# Reading the interface of a minibinder designed against UreE

The target was the urease accessory protein UreE from Halobacteriales, and the sequence used may represent a single domain of it.

Target sequence: MSDRVPSDHDAVDTHRVPIEAVGRTDRPRVVLPDAVGLSDGDIVTLALDGDDYEARVETSLDGDRTVTHAADNRRLARERDGENRLAEWVADATVSLGGSAHLDVVTEGHQYGLRTPGTRVVYTATAAPDSSLSDIASDLDG

Starting design: SAVYILMKVFEIFLEAVKEGKPPAAYGFLNVLDKYQPRIKSIKEKIKLLEKNIKRLKKELKETDDEYVRERFELVLENLESELEFVKKQQ

Here is the predicted structure of the unmutated complex.
């Protein structure tokens, strides 16, 4: 049974994050605070209006961790392929470019949510993957 | 080789999920993301993915546990997406 966790639960850390335009385009860039502990190339589950997608963390030339794409599965997120669900979310007037949103940390390093300020979302929380499989793979790799 | 690594880790993931360790599904997907790009042969990549898909479908037929099924279906969906992508590269 997955746990149902509301966005205002004590266990959920919420950050206000800027939503910027990439250059002179309509493509959104969500700037992630250092406090969320994400590294370049990480793929996380990202909820938009309560619907889960996958997103790949990027590093801007300025050294910021950012997300510019959200996708239906991890492969699409890794390749930044398919329909950009983040762009759709912003385009539906959910948030404005140049404005901000709330980033909820549901499970650090694994599961996050974006919502407009003043909204409440209930997440289906999943536990973060342990490192045991990654450690085993590293050992086999030598 | 990356193929060997992914085959071994896949088997461990299957057993971990059946033993009640659900975080293993995302653990396997993280390993897949890291090691799959190292497989340069398209034919080898397809063979690996098809083998793992076939195995997951067999496992799904053999379990009624809802939580185990959810984890296997998550990985299956990702493997099928990967296979579709790799086949387009032929």
């Amino acid at each position: 049974m997955s746990d149902r966790v509301p966005s205002d639960h004590d266990a959920v850390d919420t950050h206000r994050v800027p939503i910027e335009a990439v250059g002179r385009t309509d493509r959104p860039r969500v700037v992630l605070p250092d406090a969320v502990g994400l590294s370049d190339g990480d793929i996380v589950t990202l909820a938009l209006d309560g619907d889960d997608y996958e997103a790949r963390v990027e590093t801007s030339l300025d050294g910021d961790r950012t997300v510019t794409h959200a996708a239906d599965n991890r492969r699409l997120a890794r390749e930044r392929d398919g329909e950009n669900r983040l762009a759709e979310w912003v385009a539906d007037a959910t948030v404005s470019l140049g404005g901000s949103a709330h980033l909820d940390v549901v499970t650090e390093g694994h599961q996050y949510g974006l919502r407009t300020p003043g909204t409440r979302v209930v997440y289906t929380a999943t536990a973060a993957p342990d490192s045991s499989l990654s450690d085993i793979a590293s050992d086999l790799d030598g | 080789s990356a193929v060997y690594i992914l085959m071994k880790v896949f088997e461990i993931f299957l057993e971990a999920v059946k033993e009640g360790k659900p975080p293993a599904a995302y653990g396997f997907l993280n390993v897949l993301d890291k090691y799959q790009p190292r497989i340069k042969s398209i034919k080898e990549k397809i063979k690996l993915l098809e083998k793992n898909i076939k195995r997951l479908k067999k496992e799904l037929k053999e379990t009624d546990d809802e939580y185990v099924r959810e984890r296997f279906e998550l990985v299956l969906e990702n493997l099928e997406s990967e296979l579709e992508f790799v086949k387009k590269q032929q």

The starting design, a helical minibinder of 90 residues, had no well-defined way of sitting on the target. Every structure and binding effect described here was computed, not measured. Each round made one or more changes to the working design, meaning the best binder up to that point.

## Round 1: p.Phe28Ala

The change p.Phe28Ala, in helix 2, was predicted to make the design bind worse. Neither version settled reliably on the target, so no contact explained the cost of removing the aromatic ring. Phe28 stayed.

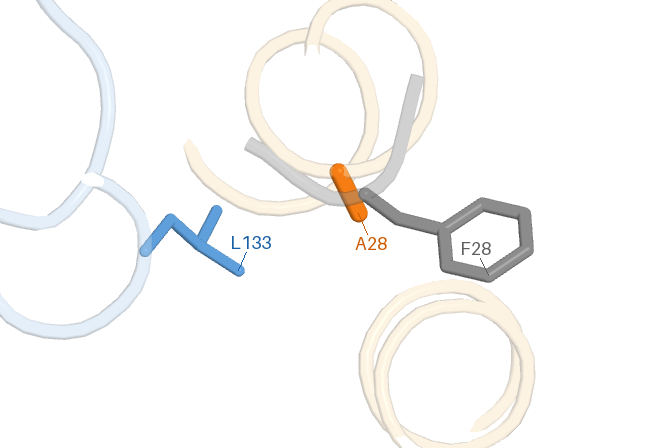
The change p.Phe28Ala near target Leu133, with the old side chain in gray, the new one in orange and target residues in blue. The close-ups each come from a single predicted structure, whose polar contacts are dashed; the text goes by what most predictions agree on, which may be fewer bonds.

## Round 2: p.Ile12Glu + p.Leu29Lys + p.Asn78Asp

In predicted binding, p.Ile12Glu + p.Leu29Lys + p.Asn78Asp was neither a gain nor a loss. The new charges in helices 1, 2 and 4 left the binder's placement as uncertain as before, and none was kept.

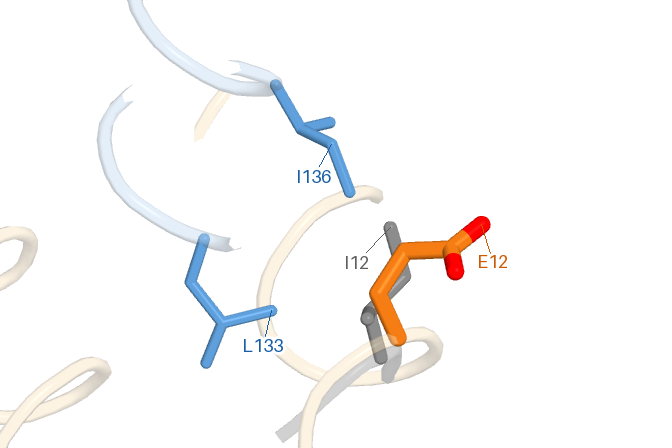
The change p.Ile12Glu with target Leu133 and Ile136.

## Round 3: p.Pro23Gly

The loop change p.Pro23Gly gave what was expected to be a far better binder. The design now took up a definite position, with a backbone-to-backbone hydrogen bond between its Gly23 and target Asp130.

Proline restricts the backbone and has no amide hydrogen to donate, whereas glycine offers that hydrogen, flexibility and minimal bulk. Together these probably let the two loops meet closely. Gly23 entered the working design.

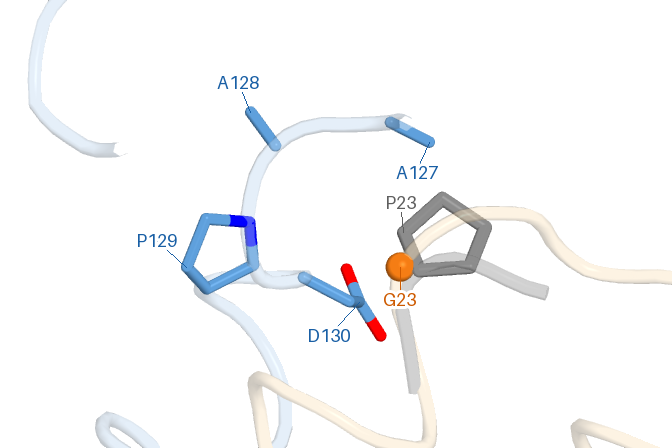
The change p.Pro23Gly with target Ala127, Ala128, Pro129 and Asp130.

## Round 4: p.Ile5Arg + p.Phe28Arg + p.Leu29Val

Together, p.Ile5Arg + p.Phe28Arg + p.Leu29Val made modelled binding far worse and were discarded. Binder Ile5 had nestled against target Ala137, Leu140 and Asp141, Leu29 had leaned on target Arg74, and Phe28 had grazed target Leu133. Afterward there was no dependable placement. A charged arginine plausibly suited the largely nonpolar site of Ile5 poorly, although that change was not tested alone.

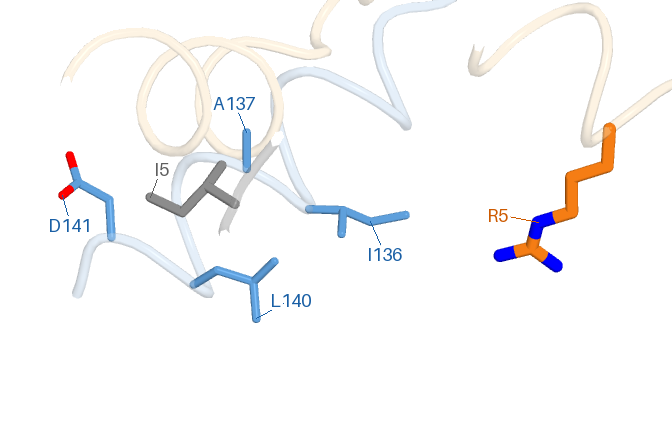
The change p.Ile5Arg, laid onto the earlier design's pose, with target Ile136, Ala137, Leu140 and Asp141.

## Round 5: p.Tyr26Asn

In computed binding, p.Tyr26Asn was about level with the working design. The tyrosine, in helix 2, had rested against target His110 and Pro129. Asparagine kept the Pro129 contact, lost His110 and hydrogen-bonded to the backbone of target Ala127, apparently an even trade. Tyr26 remained.

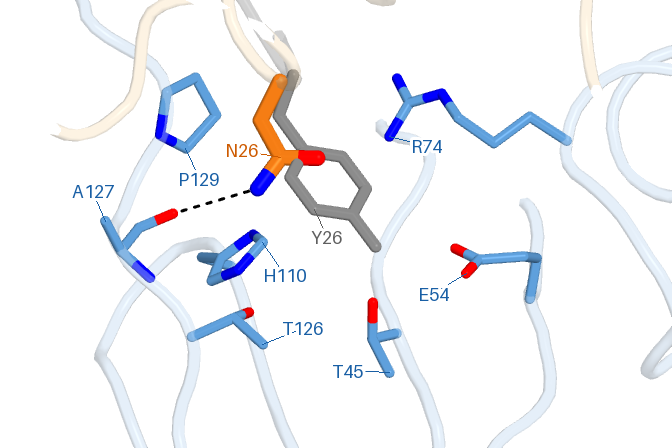
The change p.Tyr26Asn with target residues including His110, Ala127 and Pro129.

## Round 6: p.Phe28Ile + p.Glu82Asp

The pair p.Phe28Ile + p.Glu82Asp yielded a far worse predicted binder and was dropped. Glu82, in binder helix 4, had lain against target Arg75 and formed a salt bridge with target Arg78. The variant no longer docked convincingly. Aspartate keeps the charge but has less reach, which may have mattered, though so may the loss of the binder's Phe28 ring.

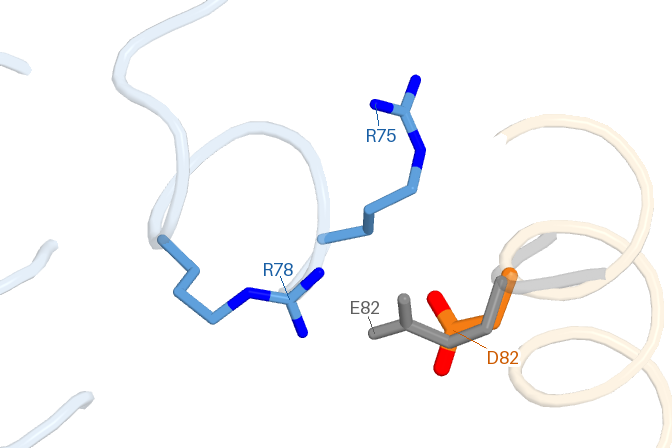
The change p.Glu82Asp, laid onto the earlier design's pose, with target Arg75 and Arg78.

## Round 7: p.Phe28Asn + p.Glu82Ala

With p.Phe28Asn + p.Glu82Ala, the design was predicted to bind far worse. Its placement again became uncertain. Alanine could not reproduce glutamate's contacts with the target arginines, while asparagine put a small polar group where a nonpolar ring had been. Either could have been responsible, and neither was kept.

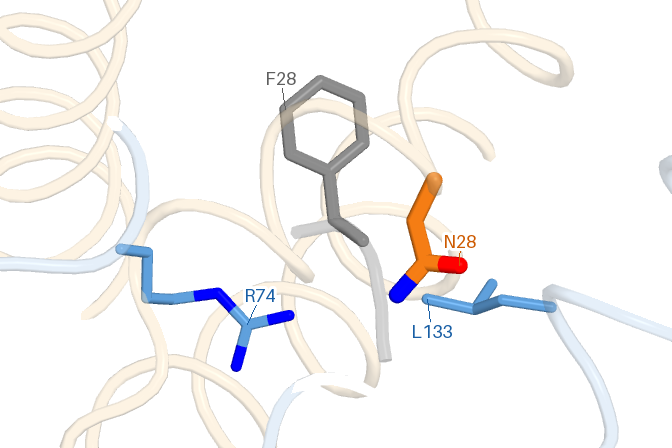
The change p.Phe28Asn, laid onto the earlier design's pose, with target Arg74 and Leu133.

## Round 8: p.Gly23Tyr

In modelled binding, p.Gly23Tyr was a large step backward. The defined arrangement was lost, including the hydrogen bond to target Asp130. Tyrosine has an amide hydrogen too, so glycine's advantage probably also involved its small size or its access to unusual backbone angles. Gly23 stayed.

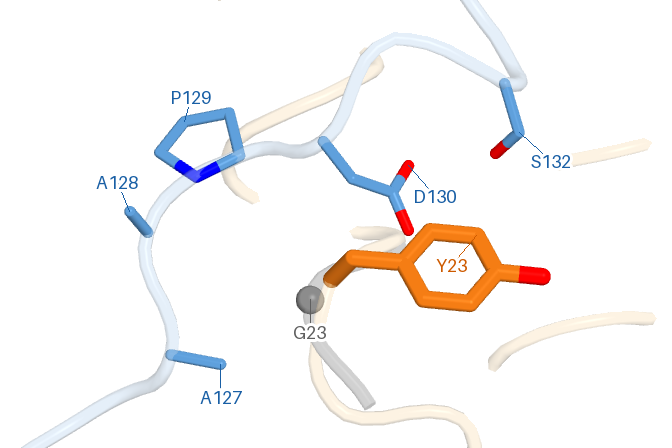
The change p.Gly23Tyr with target Ala127 through Asp130 and Ser132.

## Round 9: p.Gly23Pro + p.Leu29Phe

The variant p.Gly23Pro + p.Leu29Phe was computed to be a far worse binder and was set aside. Where binder Gly23 had held target Asp130 and Leu29 had met target Arg74, no reliable interface remained. The return of proline was the likelier cause, given round 3, but the bulkier phenylalanine could not be judged separately.

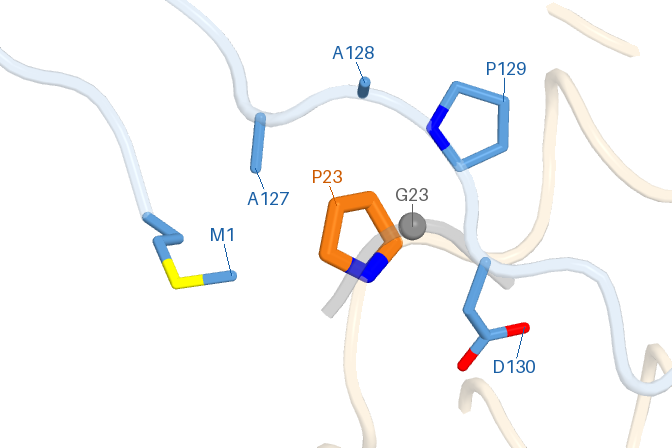
The change p.Gly23Pro with target Met1 and Ala127 through Asp130.

## Round 10: p.Asn30Glu + p.Glu82Trp

The changes p.Asn30Glu + p.Glu82Trp made predicted binding better. In helix 2, Glu30 stayed against target Pro129 but lacked asparagine's hydrogen bond to target Arg74. Trp82 still lay on target Arg75, without the salt bridge to Arg78, and binder Tyr67 gained a contact with target Met1.

An indole offers a broad face to an arginine side chain, which might have outweighed the lost polar interactions, but the credit belonged to the pair. Both were carried forward.

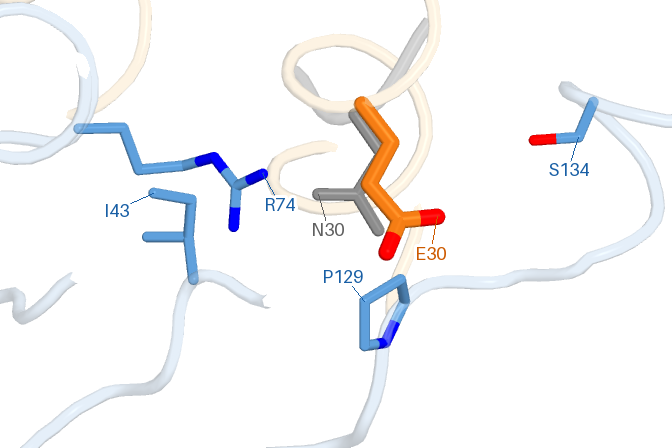
The change p.Asn30Glu with target Ile43, Arg74, Pro129 and Ser134.

## Round 11: p.Ala16Tyr

For computed binding, p.Ala16Tyr was neither an advance nor a setback. The alanine, in helix 1, had made no consistent contact, whereas tyrosine hydrogen-bonded to target Ser132 and pressed against Leu133. Elsewhere, binder Tyr35 lost its hydrogen bond to target Asp141 and binder Tyr67 left target Met1, perhaps cancelling the gain. Ala16 remained.

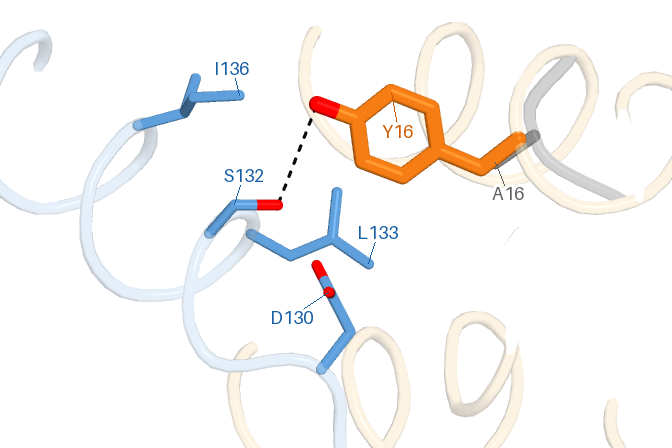
The change p.Ala16Tyr with target Asp130, Ser132, Leu133 and Ile136.

## Round 12: p.Leu32Trp + p.Ser81Asp + p.Phe85Tyr

The set p.Leu32Trp + p.Ser81Asp + p.Phe85Tyr produced a better predicted binder, and all three joined the working design. In helix 4, Ser81 had hydrogen-bonded to target Arg75. Asp81 formed a salt bridge with that arginine and a hydrogen bond with target Asn73, which binder Glu77 no longer contacted. Tyr85 lay against Arg75 as phenylalanine had, and binder position 32 made no steady contact before or after.

Pairing a carboxylate with arginine was the most visible explanation, although Asp81 was never tested alone.

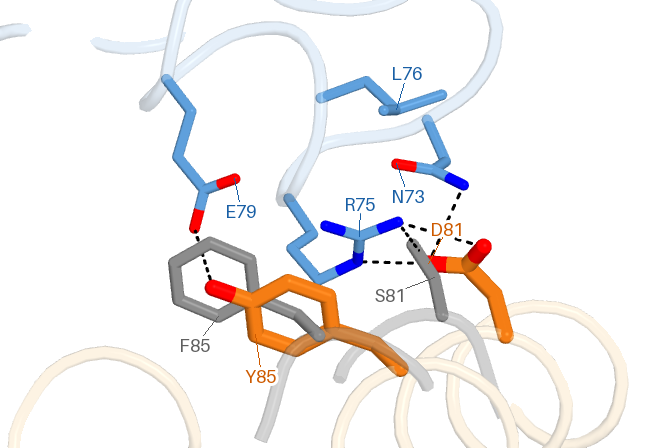
The changes p.Ser81Asp + p.Phe85Tyr with target Asn73, Arg75, Leu76 and Glu79.

## Round 13: p.Val9Leu + p.Asn78Phe + p.Tyr85Ile

Introducing p.Val9Leu + p.Asn78Phe + p.Tyr85Ile made modelled binding far worse, so none was retained. Binder Val9 had fitted against target Leu133 and Ala137, Asn78 had brushed target Asn73 and Arg74, and Tyr85 had lain on target Arg75. The variant found no clear seat. Crowding at position 9 or 78, or loss of the ring at 85, could each have contributed.

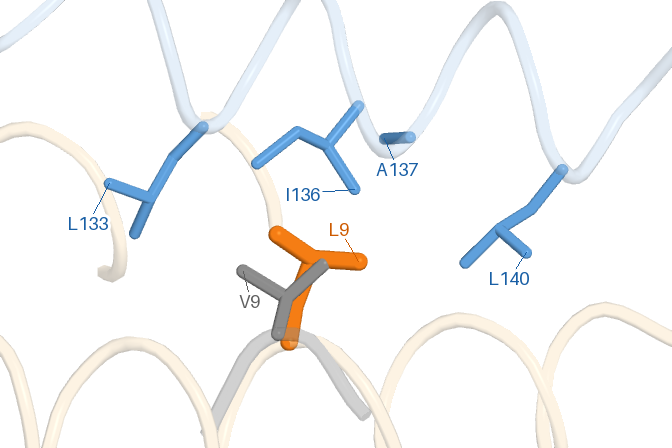
The change p.Val9Leu with target Leu133, Ile136, Ala137 and Leu140.

## Round 14: p.Ile12Val + p.Leu29His + p.Asp33Gln

In predicted binding, p.Ile12Val + p.Leu29His + p.Asp33Gln was a step backward and was not adopted. Binder Val12 kept the contact with target Ile136 and added Leu133, and His29 met target Arg74 as leucine had. Gln33 still touched target Arg78 but lacked aspartate's salt bridges to Arg74 and Arg78. Binder Tyr26 also lost a hydrogen bond to target Glu54. Removing a negative charge beside these arginines seemed the likeliest cost among the three changes.

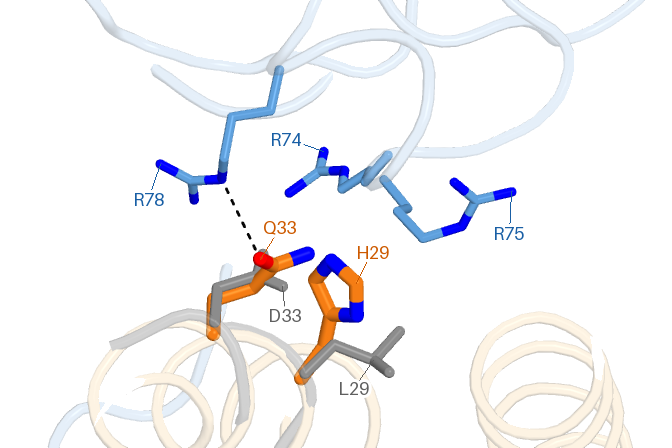
The changes p.Leu29His + p.Asp33Gln with target Arg74, Arg75 and Arg78.

## Round 15: p.Ile5Val + p.Tyr26Arg + p.Phe28Ser

The combination p.Ile5Val + p.Tyr26Arg + p.Phe28Ser was expected to be a worse binder and was left behind. Val5 and Ser28 kept their predecessors' target partners. Arg26 stayed on target Pro129, hydrogen-bonded to Thr45 and formed a salt bridge with Glu54, but it gave up tyrosine's packing against target His110 and Arg74 and brought its positive charge close to the latter.

Binder Lys21 gained interactions with target Asp130 and Ser132, while binder Val9 lost target Leu133. Repulsion, poorer packing or the missing Phe28 ring may have outweighed the new polar bonds.

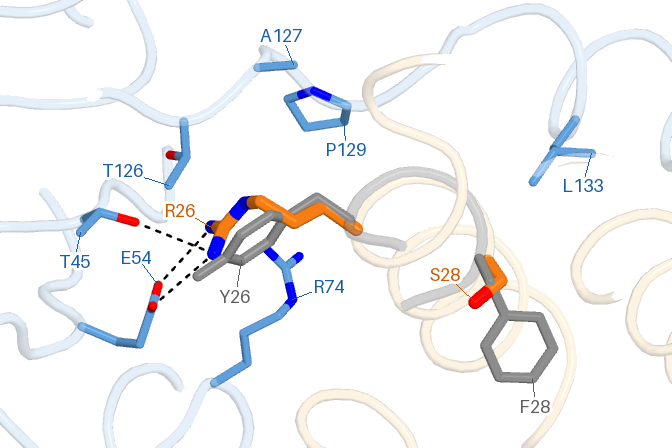
The changes p.Tyr26Arg + p.Phe28Ser with target residues including Thr45, Glu54, Arg74, Pro129 and Leu133.

## Round 16: p.Glu30Met + p.Trp82Asp

The changes p.Glu30Met + p.Trp82Asp made computed binding far worse and were rejected. Met30 remained against target Pro129, and Asp82 exchanged packing against target Arg75 for a salt bridge with Arg78. Binder Tyr26 lost its hydrogen bond to target Glu54 and its packing against Arg74, and binder Asp81 lost its bond to target Asn73. As in round 10, the design with tryptophan fared better than the one with the salt bridge, but position 30 changed both times.

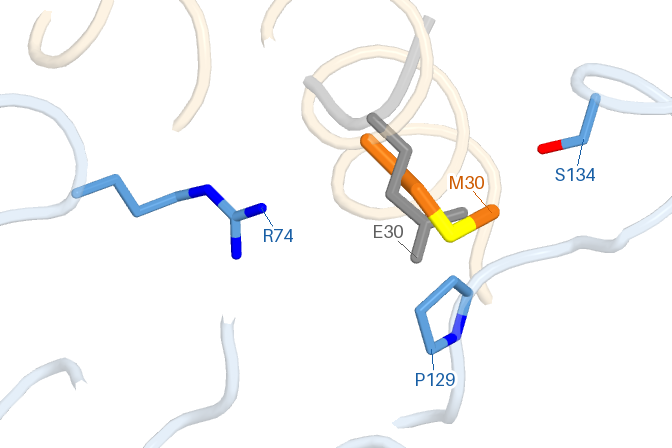
The change p.Glu30Met with target Arg74, Pro129 and Ser134.

## Round 17: p.Gly23Pro + p.Arg71Glu

In predicted binding, p.Gly23Pro + p.Arg71Glu fell far behind the working design, and neither change was kept. Pro23 only skimmed target Ala127, Pro129 and Asp130, without the backbone hydrogen bond. In helix 4, Glu71 lost arginine's faint contact with target Thr126. Proline was again the probable cause, even with the rest of the interface further developed.

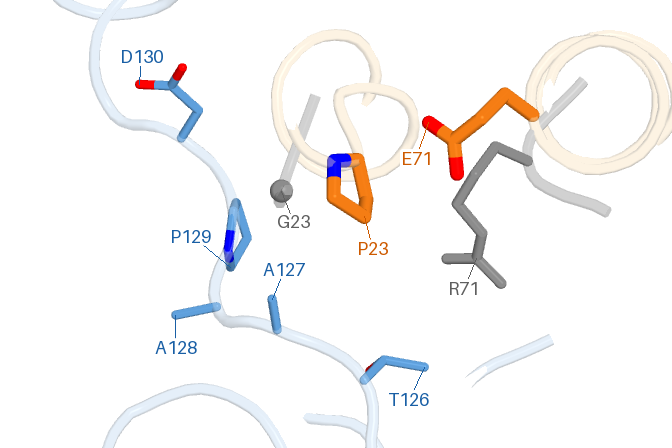
The changes p.Gly23Pro + p.Arg71Glu with target Thr126 through Asp130.

## The final design

The best design came from round 12 and carried p.Pro23Gly + p.Asn30Glu + p.Leu32Trp + p.Ser81Asp + p.Glu82Trp + p.Phe85Tyr. It was predicted to bind far better than the start, through a confidently modelled interface.

Final sequence: SAVYILMKVFEIFLEAVKEGKPGAAYGFLEVWDKYQPRIKSIKEKIKLLEKNIKRLKKELKETDDEYVRERFELVLENLEDWLEYVKKQQ

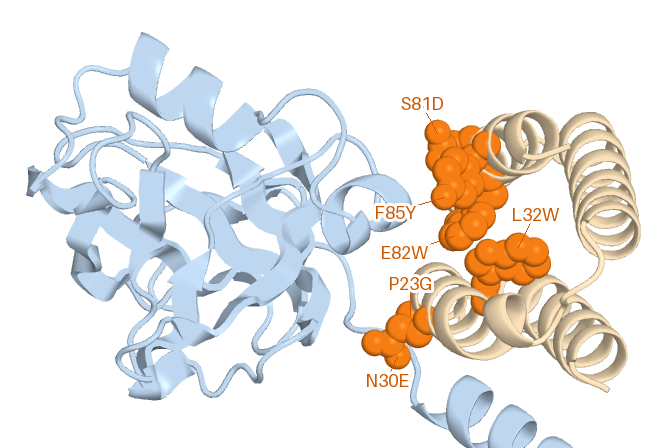
The whole final complex, with the target in pale blue, the binder in pale orange and side chains that differ from the start as orange spheres.

## What this target wants from a binder

The predictions most clearly favored glycine at binder position 23, bonded backbone to backbone with target Asp130. This was the only improvement traced to a single change.

Along the target helix from Leu133 to Asp141, the favored design presented aliphatic Ile5, Val9, Ile12 and Val31. Binder Lys8 and Tyr35 added packing, and binder Arg38 formed a salt bridge with target Asp141. Target Pro129 supported binder Glu30 and Tyr26, though asparagine served about equally at 26 in an earlier design.

Around target Arg74, Arg75 and Arg78, the predictions favored a mixture of acids and broad nonpolar surfaces. Binder Asp33 and Asp81 supplied salt bridges, Leu29 lay against Arg74, and aromatic Trp82 and Tyr85 lay against Arg75. These preferences were inferred from grouped changes and were therefore less certain.

The predictions argued against proline or tyrosine at binder position 23 and, more tentatively, against arginine at 5 or 26, loss of the charge at 33, and short side chains at 82. They also favored leaving binder Phe28 alone: every variant that replaced it fared worse despite its marginal target contact, possibly because the ring supported the binder's own fold.